# Nanobody mutants against a Bacillus DUF1653 domain-containing protein

Target sequence: MVTCTSIINRKNIVFGVIALPVTEFTGDFVDLRENLVAQDAHTPDGEAIREVRLYCYKGVVFIDREKPHVIYQAEVDYGTDKVWAREVDEFFGMQKLPSGELVKRFVMIETNK

Starting nanobody, numbered sequentially like the target: QVQLVETGGGSVQAGDSLTLSCAASERTFRADFMGWYRQVPGKEREPVAALFRESGATNYADSVEGRFTISRDNAKNTMYLRMSSLKPEDTAVYYCAAVGFDYWGERYDYWGQGTQVTVSS

Modelled complex:
């Protein structure tokens, strides 16, 4: 498990798993199991947070979307089943600060001691 | 009780097209995902196509990708399988299936009774 922090929000998160899109599932789809719901980090501003269903098949997590997502938990939610889903390209991507500078959205930090 | 009813099966020639329909008996029925299976006598049932409710994402068996299209009409609560470029190997009983989860996370599977598709050379 890897702890990361948002540059802008300074919130700690735990990087959990990568969920594959259901479009990549190749097994028997009625055997998809586990009914966990993640909060959609791509919910437009001002809208109620969208939820997205996760499935599990033989240890692989799938998401009801068309792109792979990082499933992660914010520090305030540790110990609960409340998790976020964010597209892999955005999670590991850049964001622009108000100054115009591009920075990584999340950076890995060491949590010693 | 929710029932799934397949229609649209029949006999056609190789190269023809056919569209199957799967209707749920209750208008308020919602599934988390739905799909089509097929079975040749003496063999195990195999998945053909799936449609996921939230995203509308689709998934196809390799043997039918590019030839079959799954879709849904939410107003009619009906799922379709448009089959084109049919081959004798597509001959099977086709079943629709739906999977839902209740408030407590309990899984419920629903199956139709099947419709025969026969493709002649």
């Amino acid at each position: 498990m890897v702890t990361c922090t948002s540059i802008i929000n300074r919130k700690n998160i735990v990087f959990g798993v990568i969920a594959l899109p259901v479009t990549e599932f190749t097994g028997d789809f009625v055997d998809l199991r586990e009914n966990l719901v993640a909060q959609d980090a791509h919910t437009p501003d001002g809208e109620a947070i969208r939820e997205v269903r996760l499935y599990c098949y033989k240890g692989v997590v799938f998401i009801d979307r068309e792109k792979p997502h990082v499933i992660y938990q914010a520090e305030v939610d540790y110990g609960t089943d409340k998790v976020w889903a964010r597209e892999v390209d955005e999670f590991f991507g850049m964001q622009k600060l108000p100054s115009g500078e591009l920075v990584k959205r999340f950076v890995m930090i060491e949590t010693n001691k | 009780q929710v029932q799934l009813v397949e229609t649209g099966g029949g006999s056609v020639q190789a190269g023809d097209s056919l569209t199957l329909s799967c209707a749920a008996s209750e208008r308020t029925f919602r599934a988390d995902f739905m799909g089509w299976y097929r079975q040749v006598p003496g063999k195990e049932r195999e998945p053909v196509a799936a449609l996921f409710r939230e995203s509308g994402a689709t998934n196809y068996a390799d043997s039918v990708e590019g030839r079959f299209t799954i879709s849904r009409d939410n107003a009619k609560n009906t799922m379709y399988l448009r089959m084109s470029s049919l081959k004798p190997e597509d001959t099977a009983v086709y079943y629709c299936a739906a999977v839902g989860f209740d408030y407590w996370g309990e899984r419920y599977d629903y199956w139709g009774q099947g419709t025969q598709v026969t493709v002649s050379s």

All structures and outcomes described here are model predictions, not experimental results.

## A to V at position 57, A to G at position 97

The first mutant changes A to V at position 57 and A to G at position 97, and ranks lower than the starting nanobody, which remains the working design. Binder A57, in CDR2, only grazes target V22, T23, R65 and E66, while A97, in CDR3, makes no lasting contact. The mutant cannot be placed confidently, so the contacts do not explain the loss.

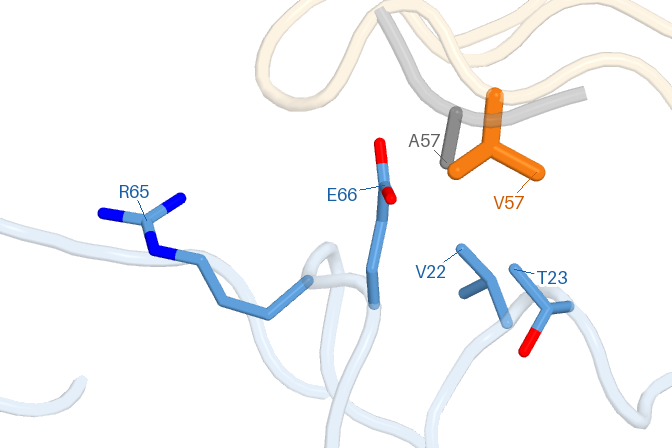
A to V at position 57 near target V22, T23, R65 and E66, with the old side chain gray, the new one orange and target residues blue. Dashes in these pictures mark polar contacts in a single prediction; the text follows the consensus of the predictions, so the two can differ.

## N to D at position 59

Changing N to D at position 59 is predicted to diminish binding sharply, and the mutation is dropped. Binder N59, in CDR2, hydrogen-bonds to the backbone of target V22, T23 and F25, whereas the mutant has no reliable pose. Aspartate is similar in shape but charged and unable to donate hydrogen bonds, so it probably cannot satisfy the backbone carbonyls here.

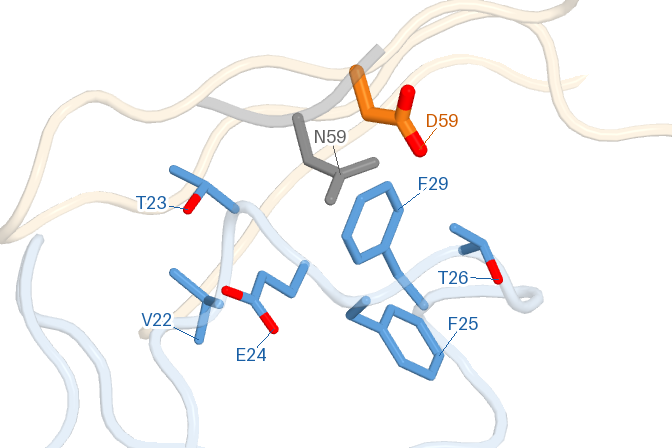
N to D at position 59, with target V22 through T26 and F29.

## F to Y at position 101

With F to Y at position 101, predicted binding is essentially unchanged, and the working design keeps F101. This CDR3 ring brushes target R53 and Y55, and tyrosine is similarly loose against L32, R33, E34 and Y55. The added hydroxyl appears to find no steady partner.

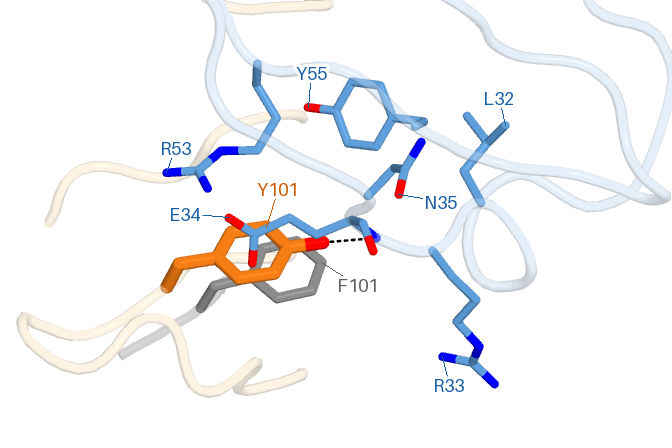
F to Y at position 101, with target L32 through N35, R53 and Y55.

## D to S at position 32, E to V at position 54

Combining D to S at position 32 with E to V at position 54 gives a large predicted loss, and neither is kept. Binder D32, in CDR1, forms a salt bridge with target R53, and the backbone of E54, in CDR2, hydrogen-bonds to target D64. The mutant's placement is uncertain. Serine cannot form the salt bridge and branched valine may disturb the loop, but their effects cannot be separated.

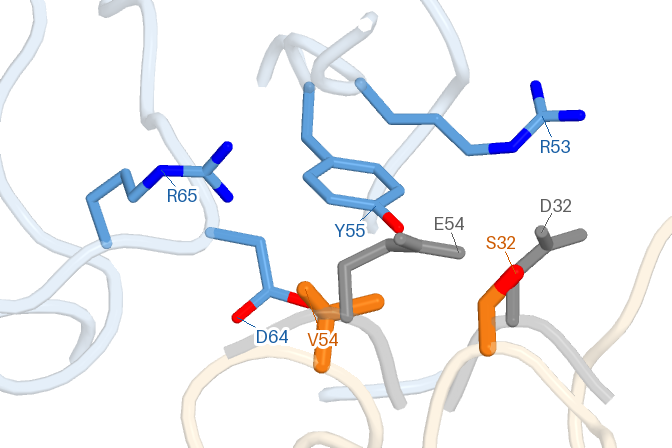
D to S at position 32 and E to V at position 54, with target R53, Y55, D64 and R65.

## A to K at position 57, T to K at position 58

A mutant carrying A to K at position 57 and T to K at position 58 comes out far behind in the prediction and is discarded. Both original CDR2 residues lie lightly against target T23, with A57 also near R65. No dependable binding mode emerges. The long, positive lysines may crowd this edge or repel R65, though the original contacts are too faint to say.

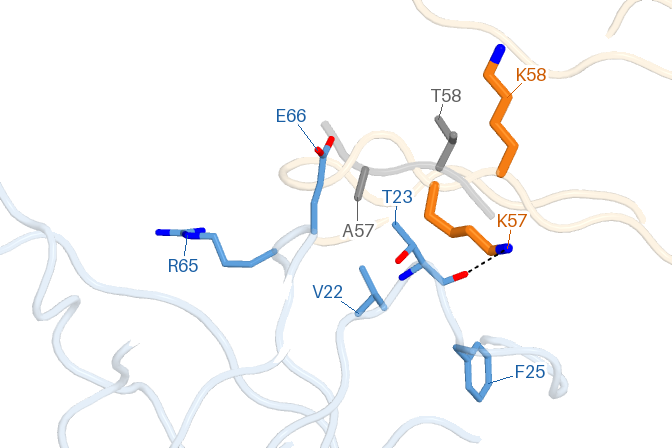
A to K at position 57 and T to K at position 58, with target V22, T23, F25, R65 and E66.

## S to R at position 55

Predicted binding is greatly reduced by S to R at position 55, so serine stays. Binder S55, in CDR2, sits against target D64 and hydrogen-bonds to it through both backbone and side chain. Arginine could in principle pair with that aspartate, yet the mutant finds no convincing pose. The site probably needs a short donor that holds the loop close.

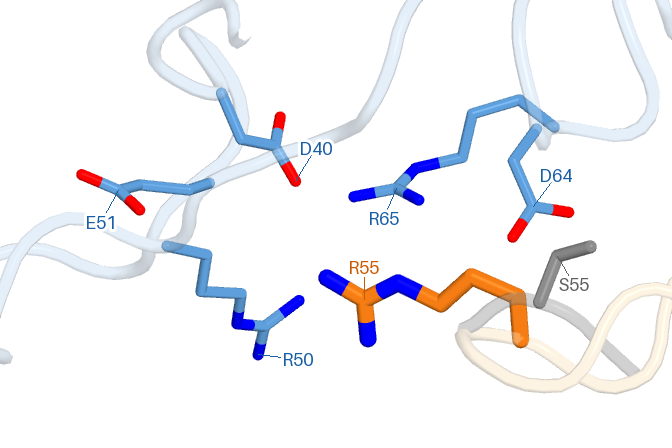
S to R at position 55, with target D40, R50, E51, D64 and R65.

## G to N at position 105

The mutant with G to N at position 105 ranks level with the working design and is not adopted. Binder G105, in CDR3, has no persistent target contact, and asparagine only skims target R53. There seems to be room for a side chain, but this one adds little.

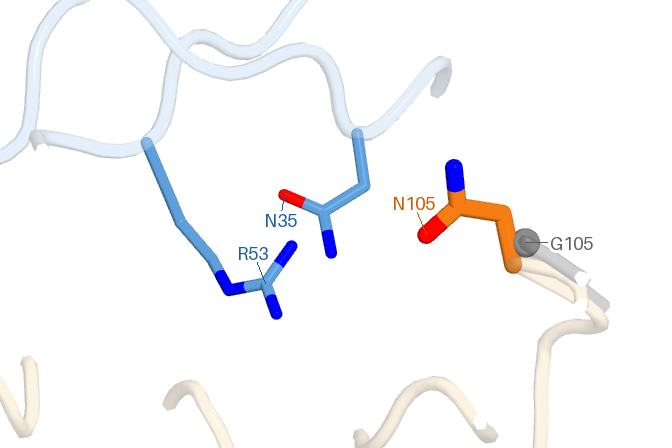
G to N at position 105, with target N35 and R53.

## G to S at position 105, R to Q at position 107

Together, G to S at position 105 and R to Q at position 107 are predicted to boost binding, and this mutant becomes the working design. Binder S105 hydrogen-bonds to target E34, which glycine did not. Also in CDR3, R107 bonded to the backbone of target V30 and L32, whereas Q107 keeps the V30 bond and trades the other for one to R33. Binder F101 now settles against target R33 and Y55.

A hydroxyl suits the E34 carboxylate, and neutral glutamine may be a better neighbor for positive R33 than arginine is. Neither mutation can be credited alone.

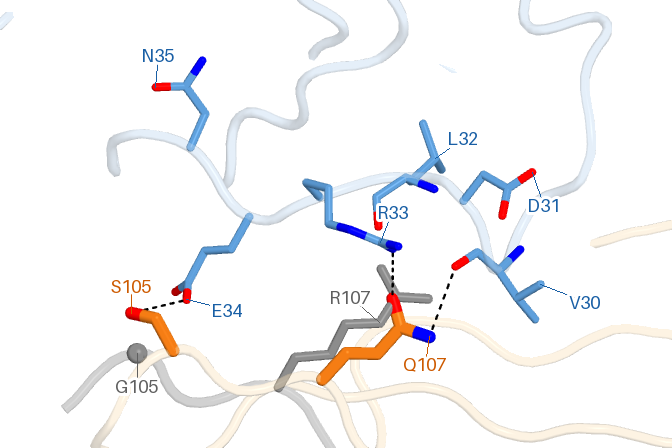
G to S at position 105 and R to Q at position 107, with target V30 through N35.

## G to A at position 35

Introducing G to A at position 35 yields a predicted gain, and the mutation joins S105 and Q107 in the working design. Glycine at this CDR1 position made no steady contact, but alanine rests against target F29. Binder S105 also gains packing with target E34. The new methyl group plausibly fills a small gap beside F29, completing the nonpolar surface around that ring.

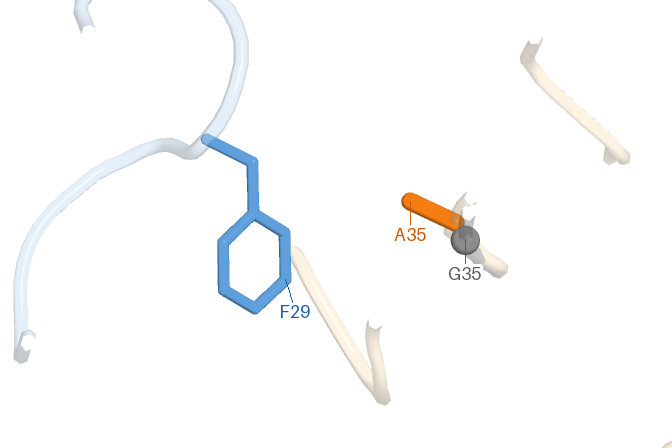
G to A at position 35, with target F29.

## F to Y at position 52, N to V at position 59

Pairing F to Y at position 52 with N to V at position 59 ranks far lower, and the working design stands. Binder F52, in CDR2, lies against target V22, L32 and Y55, while N59 supplements its backbone bonds by packing with T23 and F29. The mutant's pose is unresolved. Valine cannot make those side-chain hydrogen bonds, and tyrosine may push a hydroxyl into a largely nonpolar patch; either could be responsible.

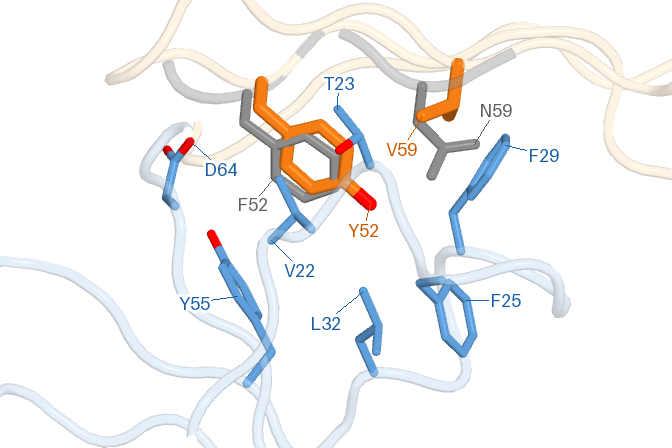
F to Y at position 52 and N to V at position 59, with target V22, T23, F25, F29, L32, Y55 and D64.

## F to Y at position 101, S to N at position 105

F to Y at position 101 together with S to N at position 105 leaves predicted binding about the same, and neither is carried forward. Binder Y101 retains the packing with target R33, E34 and Y55 and adds a hydrogen bond to the L32 backbone. N105 loses serine's bond to target E34, making only glancing contact with E34 and N35. These changes may cancel, or both may be minor.

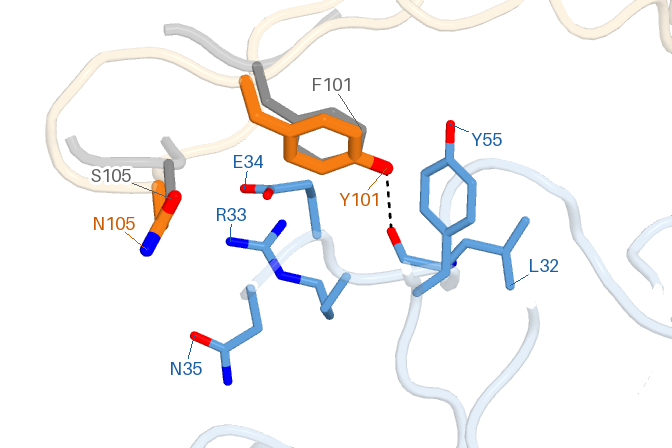
F to Y at position 101 and S to N at position 105, with target L32 through N35 and Y55.

## Q to I at position 107

Predicted binding holds steady with Q to I at position 107, and the working design retains glutamine. Isoleucine gives up the hydrogen bonds to target R33 and the V30 backbone, and instead leans on the same residues. Nonpolar contact with valine and the aliphatic stem of arginine apparently compensates.

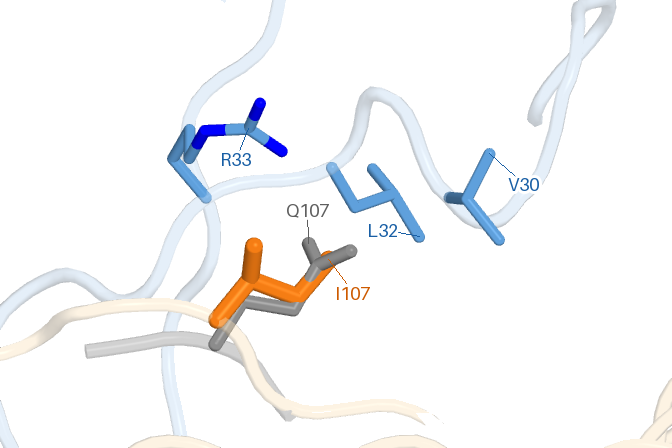
Q to I at position 107, with target V30, L32 and R33.

## D to E at position 32

The mutation D to E at position 32 comes out even in the prediction and is not retained. Glutamate preserves the salt bridge with target R53 and also packs against it, while binder E54 loses a hydrogen bond to that arginine's backbone. The flexible arginine seems able to accommodate either length of acid.

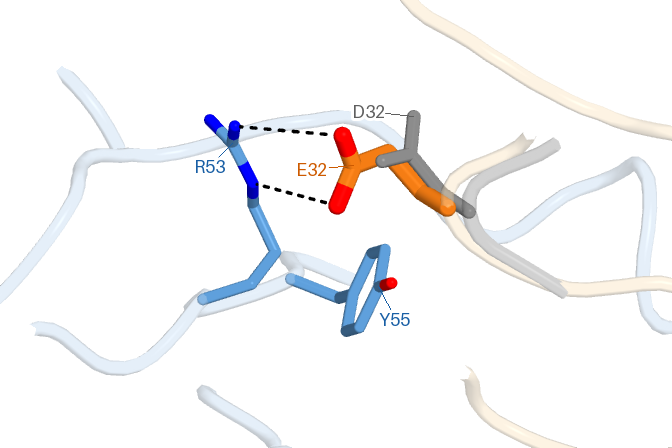
D to E at position 32, with target R53 and Y55.

## F to I at position 52, N to F at position 59

A large predicted loss follows from F to I at position 52 with N to F at position 59, so both are set aside. Binder I52 still meets target V22 and Y55 but exchanges L32 for D64. F59 lies against target F25 and F29 without asparagine's backbone bonds.

The nanobody shifts: its P47 and A57 gain contacts, but F33 and A35 leave target F29, F33 also leaves L32, and binder D32 approaches the like-charged target E34. The new packing apparently cannot replace the original fit, although the mutations' shares are unknown.

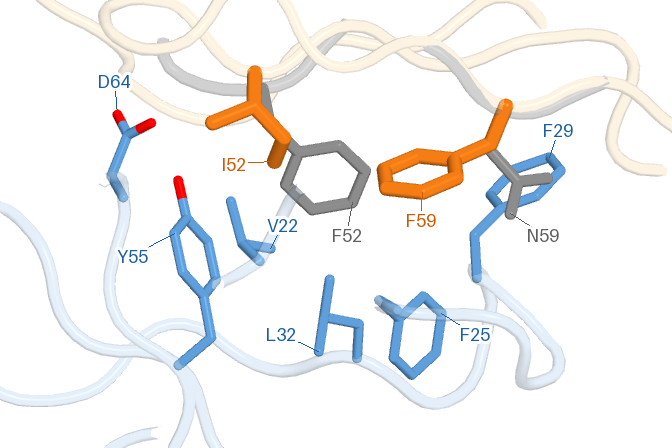
F to I at position 52 and N to F at position 59, with the old binder laid onto the new pose and target V22, F25, F29, L32, Y55 and D64 drawn.

## F to N at position 52

On its own, F to N at position 52 is predicted to diminish binding greatly, and F52 is kept. No trustworthy pose is obtained. A small polar amide is probably a poor substitute for the ring that spans target V22, L32 and Y55.

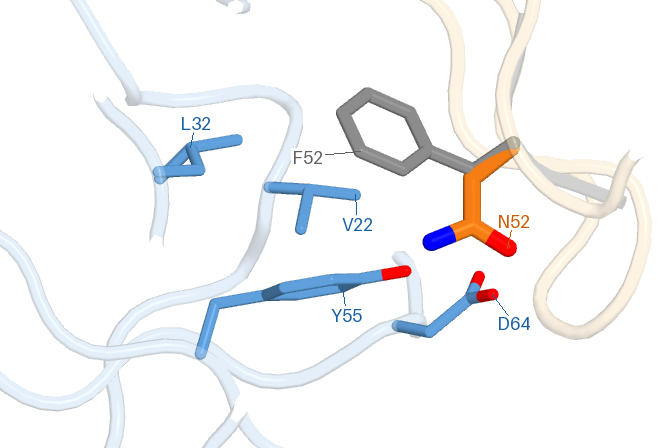
F to N at position 52, with the mutant laid onto the earlier design's pose and target V22, L32, Y55 and D64 drawn.

## F to A at position 52

The mutant with F to A at position 52 falls far behind in the prediction and is not taken forward. Alanine scarcely reaches target V22 and D64. Binder D32 picks up contacts with target Y55, and V99 with V30, but A35 and Y37 lose their hold on F29. Since alanine is nonpolar, the result suggests that size and shape matter here, and that F52 helps seat the neighboring interface.

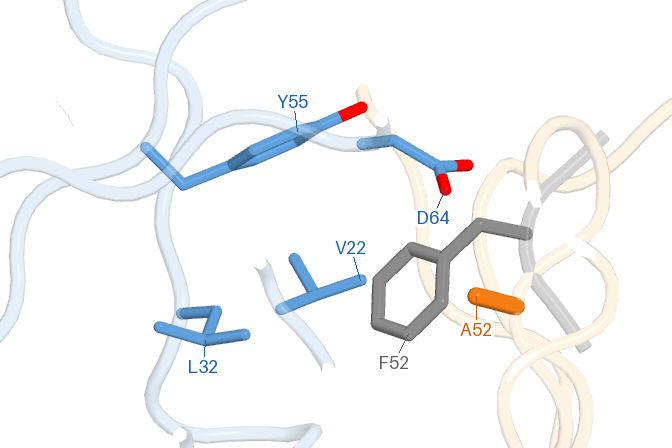
F to A at position 52, with target V22, L32, Y55 and D64.

## F to V at position 33, A to L at position 35

With F to V at position 33 and A to L at position 35, predicted binding is much reduced, and the working design is unaltered. In CDR1, binder F33 contacts target F29, L32 and Y55, and A35 adjoins F29. The mutant cannot be positioned with confidence. Valine may leave a cavity, leucine may overfill the space that suits alanine, or both.

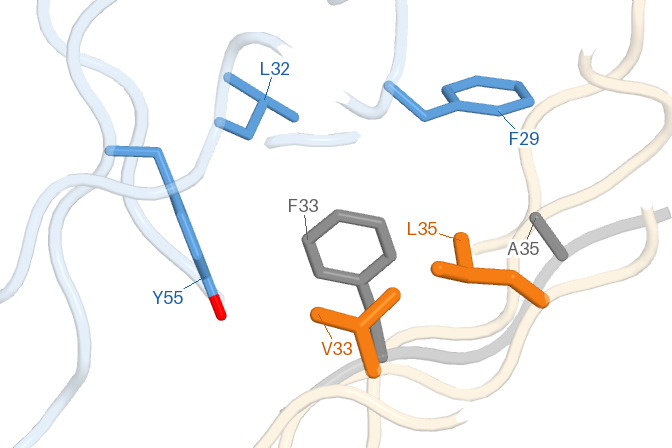
F to V at position 33 and A to L at position 35, with target F29, L32 and Y55.

## The final design

The best design carries G to A at position 35, G to S at position 105 and R to Q at position 107. It ranks far higher than the starting nanobody, with moderate confidence in its predicted interface.

Final sequence: QVQLVETGGGSVQAGDSLTLSCAASERTFRADFMAWYRQVPGKEREPVAALFRESGATNYADSVEGRFTISRDNAKNTMYLRMSSLKPEDTAVYYCAAVGFDYWSEQYDYWGQGTQVTVSS

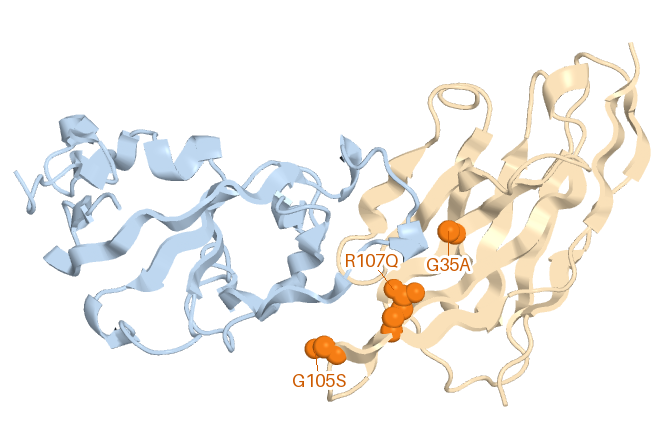
The whole final complex, with the target pale blue, the binder pale orange and side chains that differ from the start as orange spheres.

## What the predictions favor

The predictions favor a close nonpolar fit around target F29, supplied by binder F33, A35, Y37, P47 and A50, with alanine preferred to glycine at position 35. Framework Y37 also hydrogen-bonds to target D28 and the adjacent backbone, and W111 covers V30. Position 52 favors phenylalanine against target V22, L32 and Y55.

Around this core, the preferred polar groups are asparagine at binder position 59 for the backbone of target V22, T23 and F25, serine at 55 for D64, and either acid at 32 for R53. CDR3 is more tolerant. S105 and Q107 help as a pair, but isoleucine serves about as well at 107, as does tyrosine at 101.

The mutations to avoid are small or polar residues at binder position 52, aspartate at 59 and arginine at 55. Hydrophobic residues at 59, larger residues at 57 and 58, leucine at 35, a smaller residue at 33 and loss of the acid at 32 also warrant caution, although each ranks lower only in combination with another mutation.